A methionine, the second of an adjacent pair, sat in a loop just beyond a strand of the target, a TfoX N-terminal domain-containing protein. Its flexible, nonpolar side chain marked the site against which a series of antibody Fv variants was compared. All structures and outcomes were computed predictions, and none was measured.

Target sequence: MATSKEGKDFILEQTSLLDCVTARPMMGEYLLYNDGLLFGGIYDERLLVKIVPENEKYNMEEVIPYKGAKPMYHLEETWNRELVRDIILDTCKGLPINTKK

Starting Fv: VH: EVQLVESGAEVKKPGSSVKVSCKASGYTYDVDIAHWVRQAPGQGLEWMGGIQVNEGSTYYAQKFQGRVTITADESTSTAYMELSSLRSEDTAVYYCARTRPKEGFSTLVWGQGTTVTVSS VL: QSALTQPASVSGSLGQSVTISCTGTSSDIGRSNLVSWYQQHPGKAPNLMIYEDIRASGVSNRFSGSKSGNTASLTISGLQAEDEADYYCSSFLSFLVLVFGGGTKLTVL

In silico complex, binder last:
């Protein structure tokens, strides 16, 4: 249960077609933001994105990122940077713009 | 600066329930995890469970499964722990501890503790 | 299974150094598990001293933390009277799950 700095760096490289993807370390894992919008994370070396109607078409596997969490989609094809970009953009489209607490 | 305020001390009879609150001020993080940790007199720290305040995901220590319920009100930044079917061995100080991002890590900020005394 | 092992007590003389160990399984204390150290004086809440090998804000450079294999260590150099307290290690086993060590009473002689 954890993500290495090297695994995080690799996954961030696969998002390089997007200019504003950032990662924030959180309890041994990483939260992922696109232009300040939290869309997913890196959990146990896996790129996971929030489930929204807009990304259901990609037929990704549902996984539990950590015990007690809501399911997320596992983006397995991280080598396909165009697909990674498209999935992240579609995920963000389905998220509330003002999700602040 | 993040500050946590827990609800006041409680005296309870065996068989009853107690609900302790933990309100955070100055808390603006996207991911806010609240943990409940108790400490019986003369004993060590014992983790009871945690909640992701923003999304409501929970996980409980096996020892407390079935007796503890952890909830949160995101709008007030308040976490709650309710322990039912109280016994004298539940007499303890109940701490809340919440995550605070710090220089690329998440650390815990602790409340002052709530003393719960269970006696007849 | 989810408990971290600490010595029940350690002691050292003023000005000397002590090291408190915290041992778990590889799933309790691994390369990626965040290990923290807390100081607790009587009647007070635990106070964060170290997370991984980083000192919390305001903590003296006499305190240092390290981790090797399945063991984390807290080292306190230049012992002072106020260091006499209980010390706990903790580890995040997962995003929502903590485990604590049993605690170590430090006596300053």
């Amino acid at each position: 249960m954890a993500t290495s700095k090297e695994g995080k760096d690799f996954i961030l490289e696969q998002t390089s077609l997007l200019d504003c993807v950032t990662a924030r370390p959180m309890m041994g894992e990483y939260l992922l933001y696109n232009d300040g919008l939290l869309f997913g994370g890196i959990y146990d070396e896996r790129l996971l994105v929030k489930i929204v109607p807009e990304n259901e078409k990609y037929n990704m596997e549902e996984v539990i990122p950590y015990k007690g969490a809501k399911p997320m989609y596992h983006l397995e094809e991280t080598w396909n940077r165009e697909l990674v970009r498209d999935i992240i953009l579609d995920t963000c489209k389905g998220l509330p713009i003002n999700t602040k607490k | 600066e993040v500050q946590l305020v827990e609800s006041g001390a409680e005296v309870k009879k065996p068989g009853s329930s107690v609900k302790v609150s933990c309100k955070a001020s100055g808390y603006t993080y996207d991911v806010d995890i609240a943990h409940w940790v108790r400490q019986a007199p003369g004993q060590g720290l014992e983790w009871m469970g945690g909640i992701q305040v923003n999304e409501g995901s929970t996980y409980y220590a096996q020892k407390f499964q079935g007796r503890v319920t952890i909830t949160a009100d995101e709008s007030t930044s308040t976490a709650y722990m309710e322990l039912s079917s109280l016994r004298s061995e539940d007499t303890a100080v109940y701490y809340c501890a919440r995550t605070r991002p710090k220089e690329g890590f998440s650390t815990l900020v602790w409340g002052q503790g709530t003393t719960v005394t269970v006696s007849s | 299974q989810s408990a971290l092992t600490q010595p029940a007590s350690v002691s050292g003389s003023l000005g000397q150094s002590v090291t408190i160990s915290c041992t778990g399984t590889s799933s309790d204390i691994g390369r990626s598990n965040l290990v923290s150290w807390y100081q607790q004086h009587p009647g007070k809440a635990p106070n964060l001293m170290i997370y991984e090998d980083i000192r919390a804000s305001g903590v003296s450079n006499r305190f240092s933390g390290s981790k090797s294999g399945n063991t984390a260590s807290l080292t306190i150099s230049g012992l002072q009277a106020e260091d006499e307290a209980d010390y706990y290690c903790s580890s995040f086993l997962s995003f929502l799950v903590l485990v604590f060590g049993g605690g170590t009473k430090l006596t300053v002689l």

Numbering ran sequentially along each chain. Antibody residues carried the label VH or VL, and unlabelled residues belonged to the target.

The first step made VH Phe105Tyr in CDR-H3. The starting Fv could not be placed reliably on the target, so the phenylalanine had no assignable contacts. The modelled interface improved, and this variant became the running best. The tyrosine only grazed Met27, too little contact to explain the benefit of its added hydroxyl.

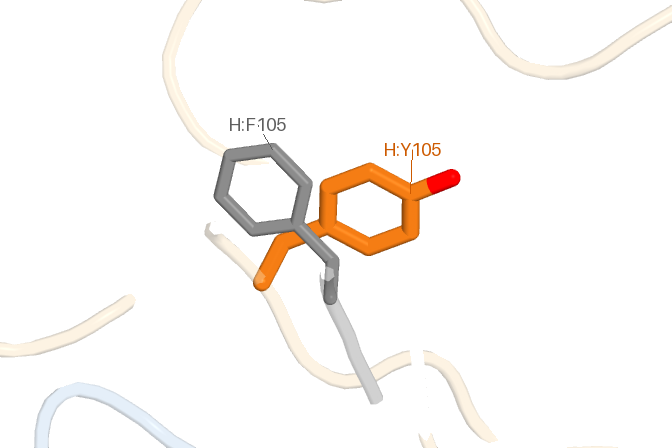
VH Phe105Tyr, with the old side chain in gray and the new in orange; target residues, blue in close-ups, were too distant to be drawn here. Only one of the repeated predictions is pictured each time, with dashes for its possible hydrogen bonds; the description keeps to bonds found in a majority of the models.

Step two combined VH Tyr27Leu/Gln52Asn. The CDR-H1 tyrosine had no consistent target contact, while the CDR-H2 glutamine brushed Tyr66. This variant was expected to be a stronger binder, and both mutations were kept. VH Asn52 hydrogen-bonded to Tyr66, whereas VH Leu27 found no regular partner. The shorter amide may have been better placed for bonding, although its effect was not isolated.

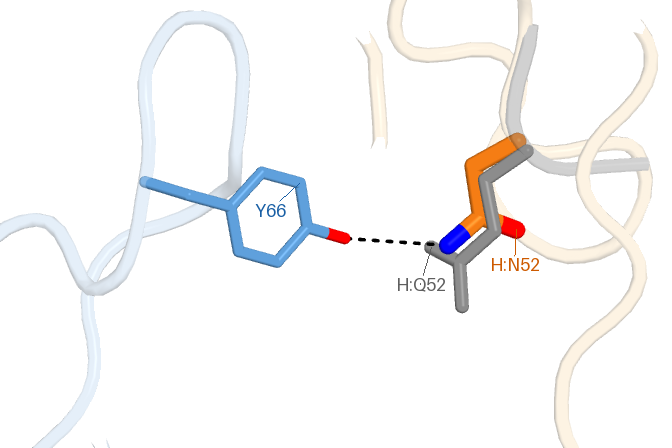
VH Gln52Asn beside target Tyr66.

Step three, VH Leu108Ile, altered a CDR-H3 residue with no lasting hold on the target. The modelled interface deteriorated, so leucine stayed. Isoleucine made no steady contact either; its branching near the backbone may have disturbed the loop.

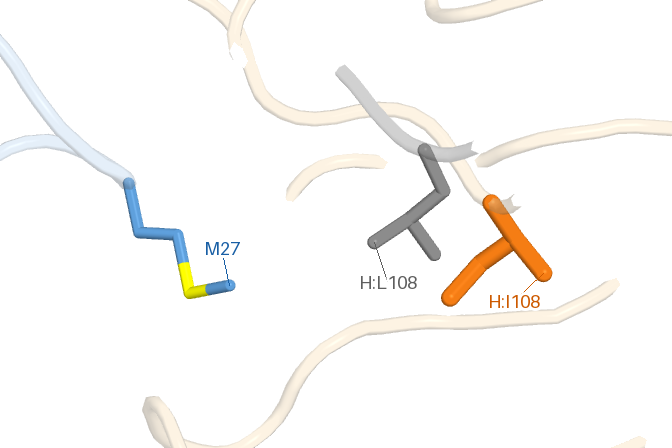
VH Leu108Ile with target Met27.

Step four paired VH Tyr105Phe with VL Phe92Val in CDR-L3. In the running best, the tyrosine lay against Arg24 and Met26, and the phenylalanine against Met27. The modelled interface improved, and the pair was carried forward. VL Val92 still met Met27, but VH Phe105 only skimmed Pro25, and VL Val97 left Lys67. These sparser contacts did not account for the gain.

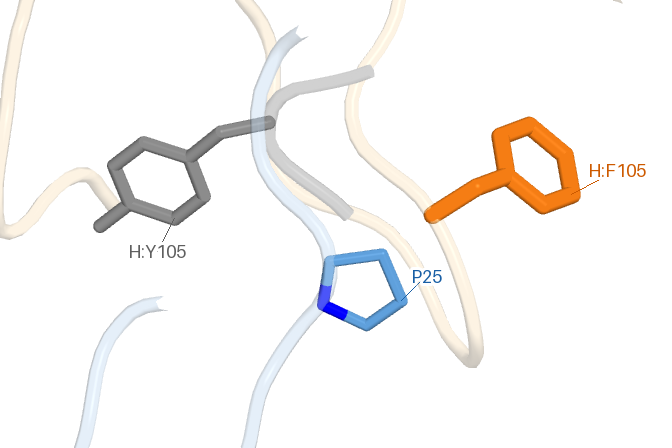
VH Tyr105Phe near target Pro25, with the old binder superimposed on the new pose.

Step five introduced VH Ser106Gly and VL Val92Phe. The CDR-H3 serine had no settled contact, and the valine rested on Met27. The result was expected to be a weaker binder and was set aside. VH Gly106 lightly touched Met27, VL Phe92 packed against it, and VL Val97 regained Lys67. Added contact evidently did not guarantee a better fit.

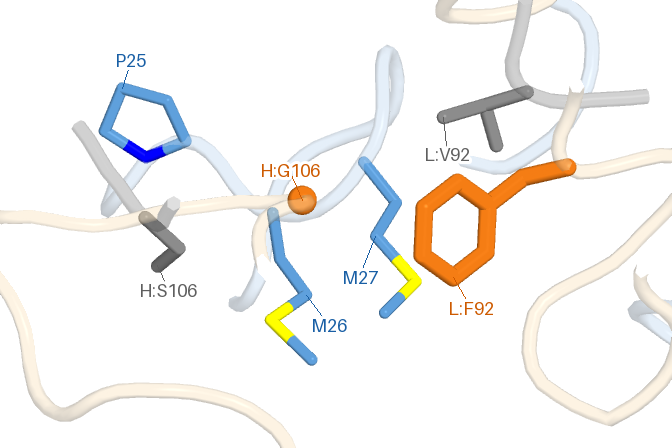
VL Val92Phe and VH Ser106Gly with target Pro25, Met26 and Met27.

Step six made VL Val92Phe alone, again replacing the valine that lay on Met27. The modelled interface deteriorated, and valine was retained. Phenylalanine reached the same methionine, suggesting that in this background the smaller side chain fitted more comfortably.

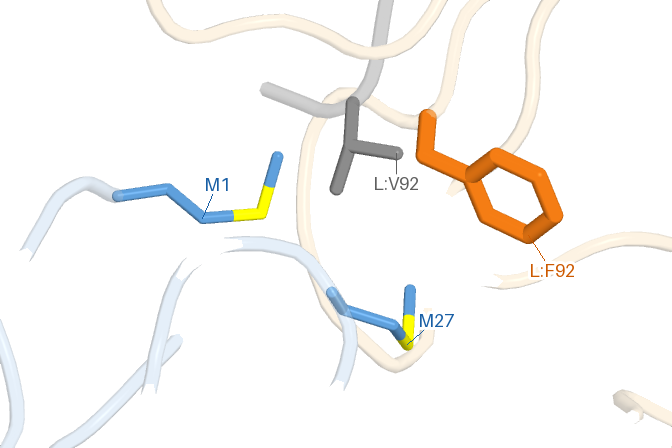
VL Val92Phe with target Met1 and Met27.

Step seven joined VH Phe105Tyr/Ser106Gly to VL Val92Phe. Beforehand, the phenylalanine grazed Pro25, the serine lacked a stable partner, and the valine contacted Met27. A weaker binder was predicted, leaving the running best unchanged. Both new VH residues only brushed Met27, while VL Phe92 packed against it and VL Val97 met Lys67. Such glancing CDR-H3 contacts perhaps could not offset the bulkier VL residue.

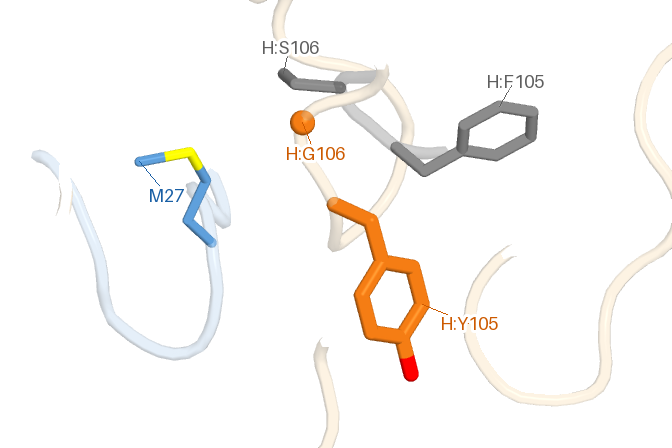
VH Phe105Tyr/Ser106Gly near target Met27, with the old binder overlaid on the new pose.

In step eight, VH Thr99Val replaced a CDR-H3 threonine nestled against Met26 and Met27. The modelled interface deteriorated sharply, and the mutation was dropped. No reliable pose remained. Because valine has nearly the shape of threonine, with a methyl in place of the hydroxyl, that hydroxyl probably mattered, perhaps by supporting the loop's conformation.

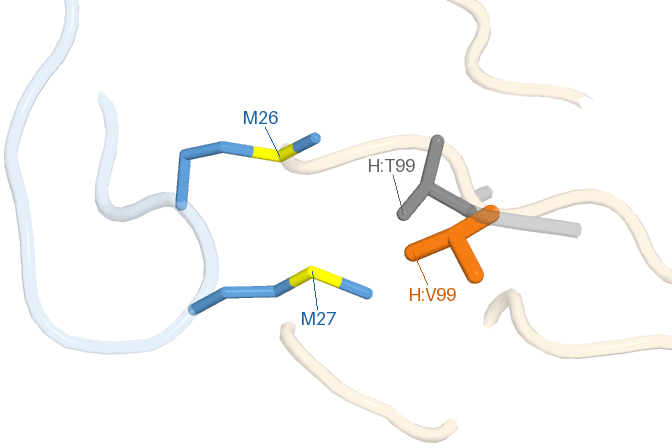
VH Thr99Val with target Met26 and Met27.

Step nine made VH Leu27Tyr and VL Phe95Met. The leucine just reached target Lys101, whereas the CDR-L3 phenylalanine sat among Met26, Met27, Glu29, Tyr43 and Tyr66. The variant was expected to be a weaker binder and was not kept. VH Tyr27 still grazed Lys101, but VL Met95 lacked the Glu29 contact, and VL Leu96 lost Gly68. A flexible chain plausibly filled this partly aromatic surface less well than a ring, though either mutation could have contributed.

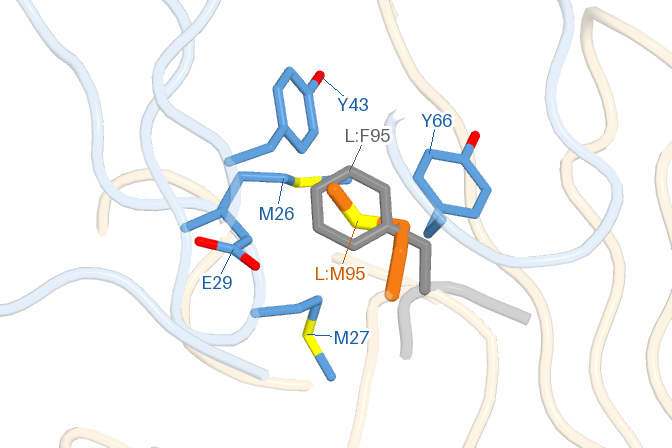
VL Phe95Met among target Met26, Met27, Glu29, Tyr43 and Tyr66.

Step ten combined VH Phe105Tyr with VL Leu93Ile/Val97Asp. The phenylalanine skimmed Pro25, and neither CDR-L3 residue held a consistent contact. The modelled interface improved, and all three mutations entered the running best. VH Tyr105 packed against Arg24, Met26 and Leu31, and its backbone hydrogen-bonded to that of Met27. VL Ile93 formed a similar backbone bond with Met1, while VL Asp97 had no steady partner. Elsewhere, VH Leu108 gained Met27 and VL Ser32 gained Ser4, although VL Leu96 left Gly68. Since main-chain bonds depend on loop placement, the mutations may together have reseated both loops.

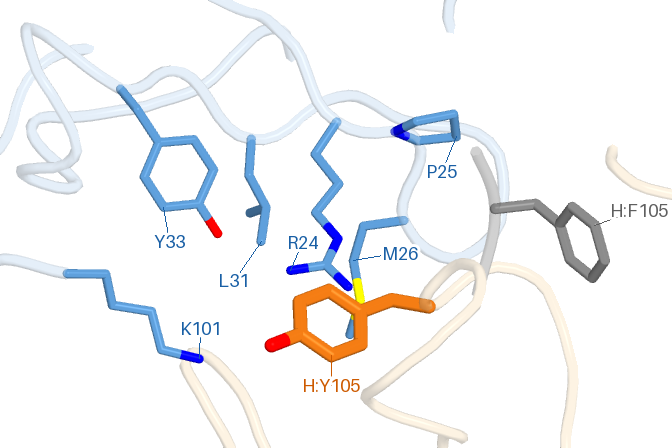
VH Phe105Tyr with target Arg24, Pro25, Met26, Leu31, Tyr33 and Lys101, the old binder superimposed on the new pose.

Step eleven applied VH Ser106Gly and VL Val92Phe to this background. The serine lightly touched Pro25, Met26 and Met27, and the valine lay against Met27. The variant was expected to be a stronger binder and became the running best. Both positions kept their partners, but the surroundings shifted. VH Ile33 gained Met27, VH Tyr105 gained Pro25, and VL Ser94 gained Tyr66. VH Thr99 left Met27, and hydrogen bonds disappeared between VH Asn52 and Tyr66 and between the VH Pro101 backbone and Arg24. This design differed from that of step seven only by VL Leu93Ile/Val97Asp, so that pair may have created a setting that accommodated the glycine and the larger ring.

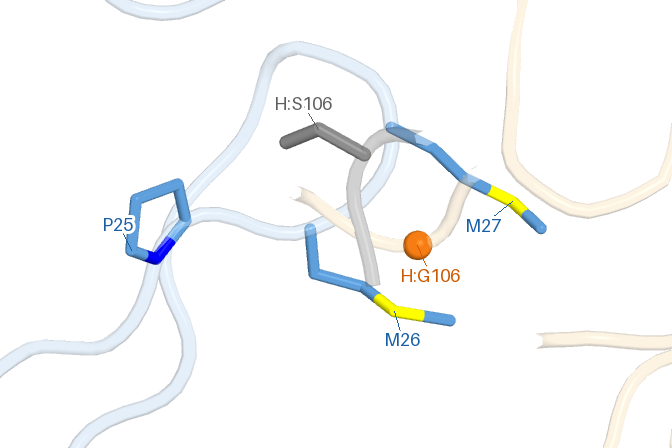
VH Ser106Gly beside target Pro25, Met26 and Met27.

Step twelve made VH Lys102Gly/Gly106Ser and VL Phe95Met. The CDR-H3 lysine had no regular contact, and the glycine brushed Pro25, Met26 and Met27. The phenylalanine touched Met26, Met27, Glu29, Leu31, Tyr43 and Tyr66. The modelled interface deteriorated, and none of the three was kept. The mutated VH positions behaved as before, but VL Met95 missed Glu29 and Leu31. VH Tyr105 traded Pro25 for Met26 and lost its backbone bond, while VL Ser32 gained Ser4. As in step nine, removal of the ring was a plausible but unproven cause.

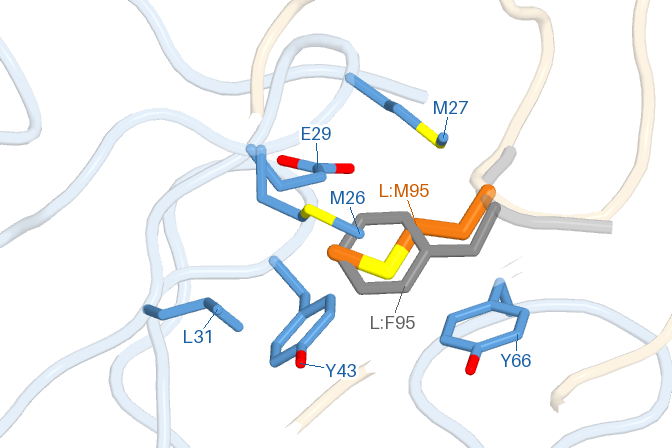
VL Phe95Met among target Met26, Met27, Glu29, Leu31, Tyr43 and Tyr66.

Step thirteen brought together VH Lys102Val and VL Phe92Tyr/Ile93Gly. The lysine lacked a steady partner, the phenylalanine rested on Met27, and the isoleucine's backbone bonded to Met1. A much weaker binder was predicted, and the running best stood. The Fv could no longer be placed with confidence. A hydroxyl beside Met27 or a glycine-loosened CDR-L3 might have been responsible, but the three effects could not be separated.

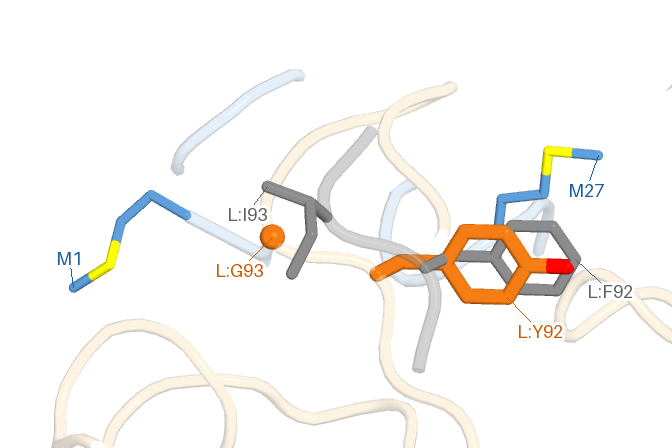
VL Phe92Tyr/Ile93Gly with target Met1 and Met27.

Step fourteen, VH Lys102Glu with VL Phe92Ile, replaced the same unengaged lysine and the ring on Met27. The modelled interface deteriorated greatly, and both mutations were discarded. The glutamate found no stable partner, and the isoleucine still contacted Met27. VH Asn52 and VH Thr99 recovered Tyr66 and Met27, respectively, but VH Glu55 lost Lys70, VL Leu34 lost Met27, and VL Ser94 lost Tyr66. The charge reversal, the altered shape, or both may have shifted the Fv.

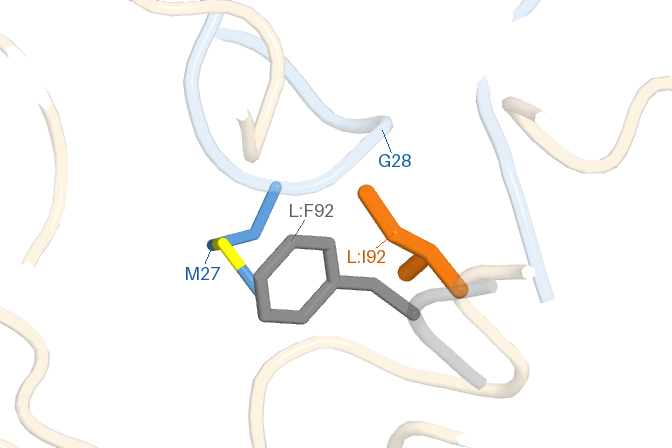
VL Phe92Ile beside target Met27 and Gly28.

Step fifteen made VL Ser32Asn/Leu96Ile. The CDR-L1 serine skirted Ala2, Thr3, Ser4 and Gly28, while the CDR-L3 leucine lay against Tyr66 and Gly68. The variant was expected to be a far weaker binder and was rejected. With no dependable pose, the cause remained uncertain: asparagine may have crowded the target's N-terminal segment, or isoleucine may have fitted poorly near Tyr66.

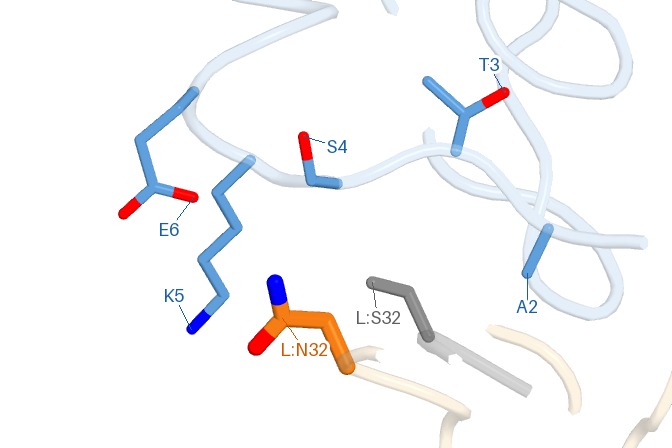
VL Ser32Asn with target Ala2, Thr3, Ser4, Lys5 and Glu6.

The best design overall came from step eleven and was expected to be a far stronger binder than the start. It carried VH Tyr27Leu/Gln52Asn/Phe105Tyr/Ser106Gly and VL Leu93Ile/Val97Asp.

Final Fv: VH: EVQLVESGAEVKKPGSSVKVSCKASGLTYDVDIAHWVRQAPGQGLEWMGGINVNEGSTYYAQKFQGRVTITADESTSTAYMELSSLRSEDTAVYYCARTRPKEGYGTLVWGQGTTVTVSS VL: QSALTQPASVSGSLGQSVTISCTGTSSDIGRSNLVSWYQQHPGKAPNLMIYEDIRASGVSNRFSGSKSGNTASLTISGLQAEDEADYYCSSFISFLDLVFGGGTKLTVL

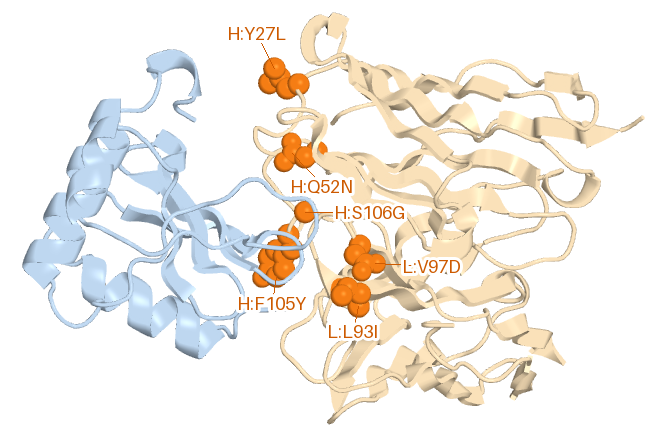
The whole final complex, with the target pale blue, the binder pale orange, and side chains differing from the start as orange spheres.

Taken together, the predictions favored nonpolar packing around target Met26 and Met27. An aromatic VL Phe95 spanned both and reached Tyr43 and Tyr66. VH Tyr29 and VH Val31 covered Met26, while VH Ile33, VL Leu34 and VL Phe92 surrounded Met27. Backbone bonds from VH Tyr105 and VL Ile93 accompanied this core, as did hydrogen bonds from VH Asp30 to Tyr33 and from VH Ser57 to the Gly68 backbone, and a salt bridge from VL Arg31 to Asp44.

The preferred residues at VH 105, VH 106 and VL 92 depended on context, with tyrosine, glycine and phenylalanine faring best alongside VL Ile93 and VL Asp97. Single mutations argued against valine at VH 99 and isoleucine at VH 108. Less directly, combined mutations argued against methionine at VL 95, tyrosine or isoleucine at VL 92 and glycine at VL 93, and favored leaving VH Lys102, VL Ser32 and VL Leu96 in place.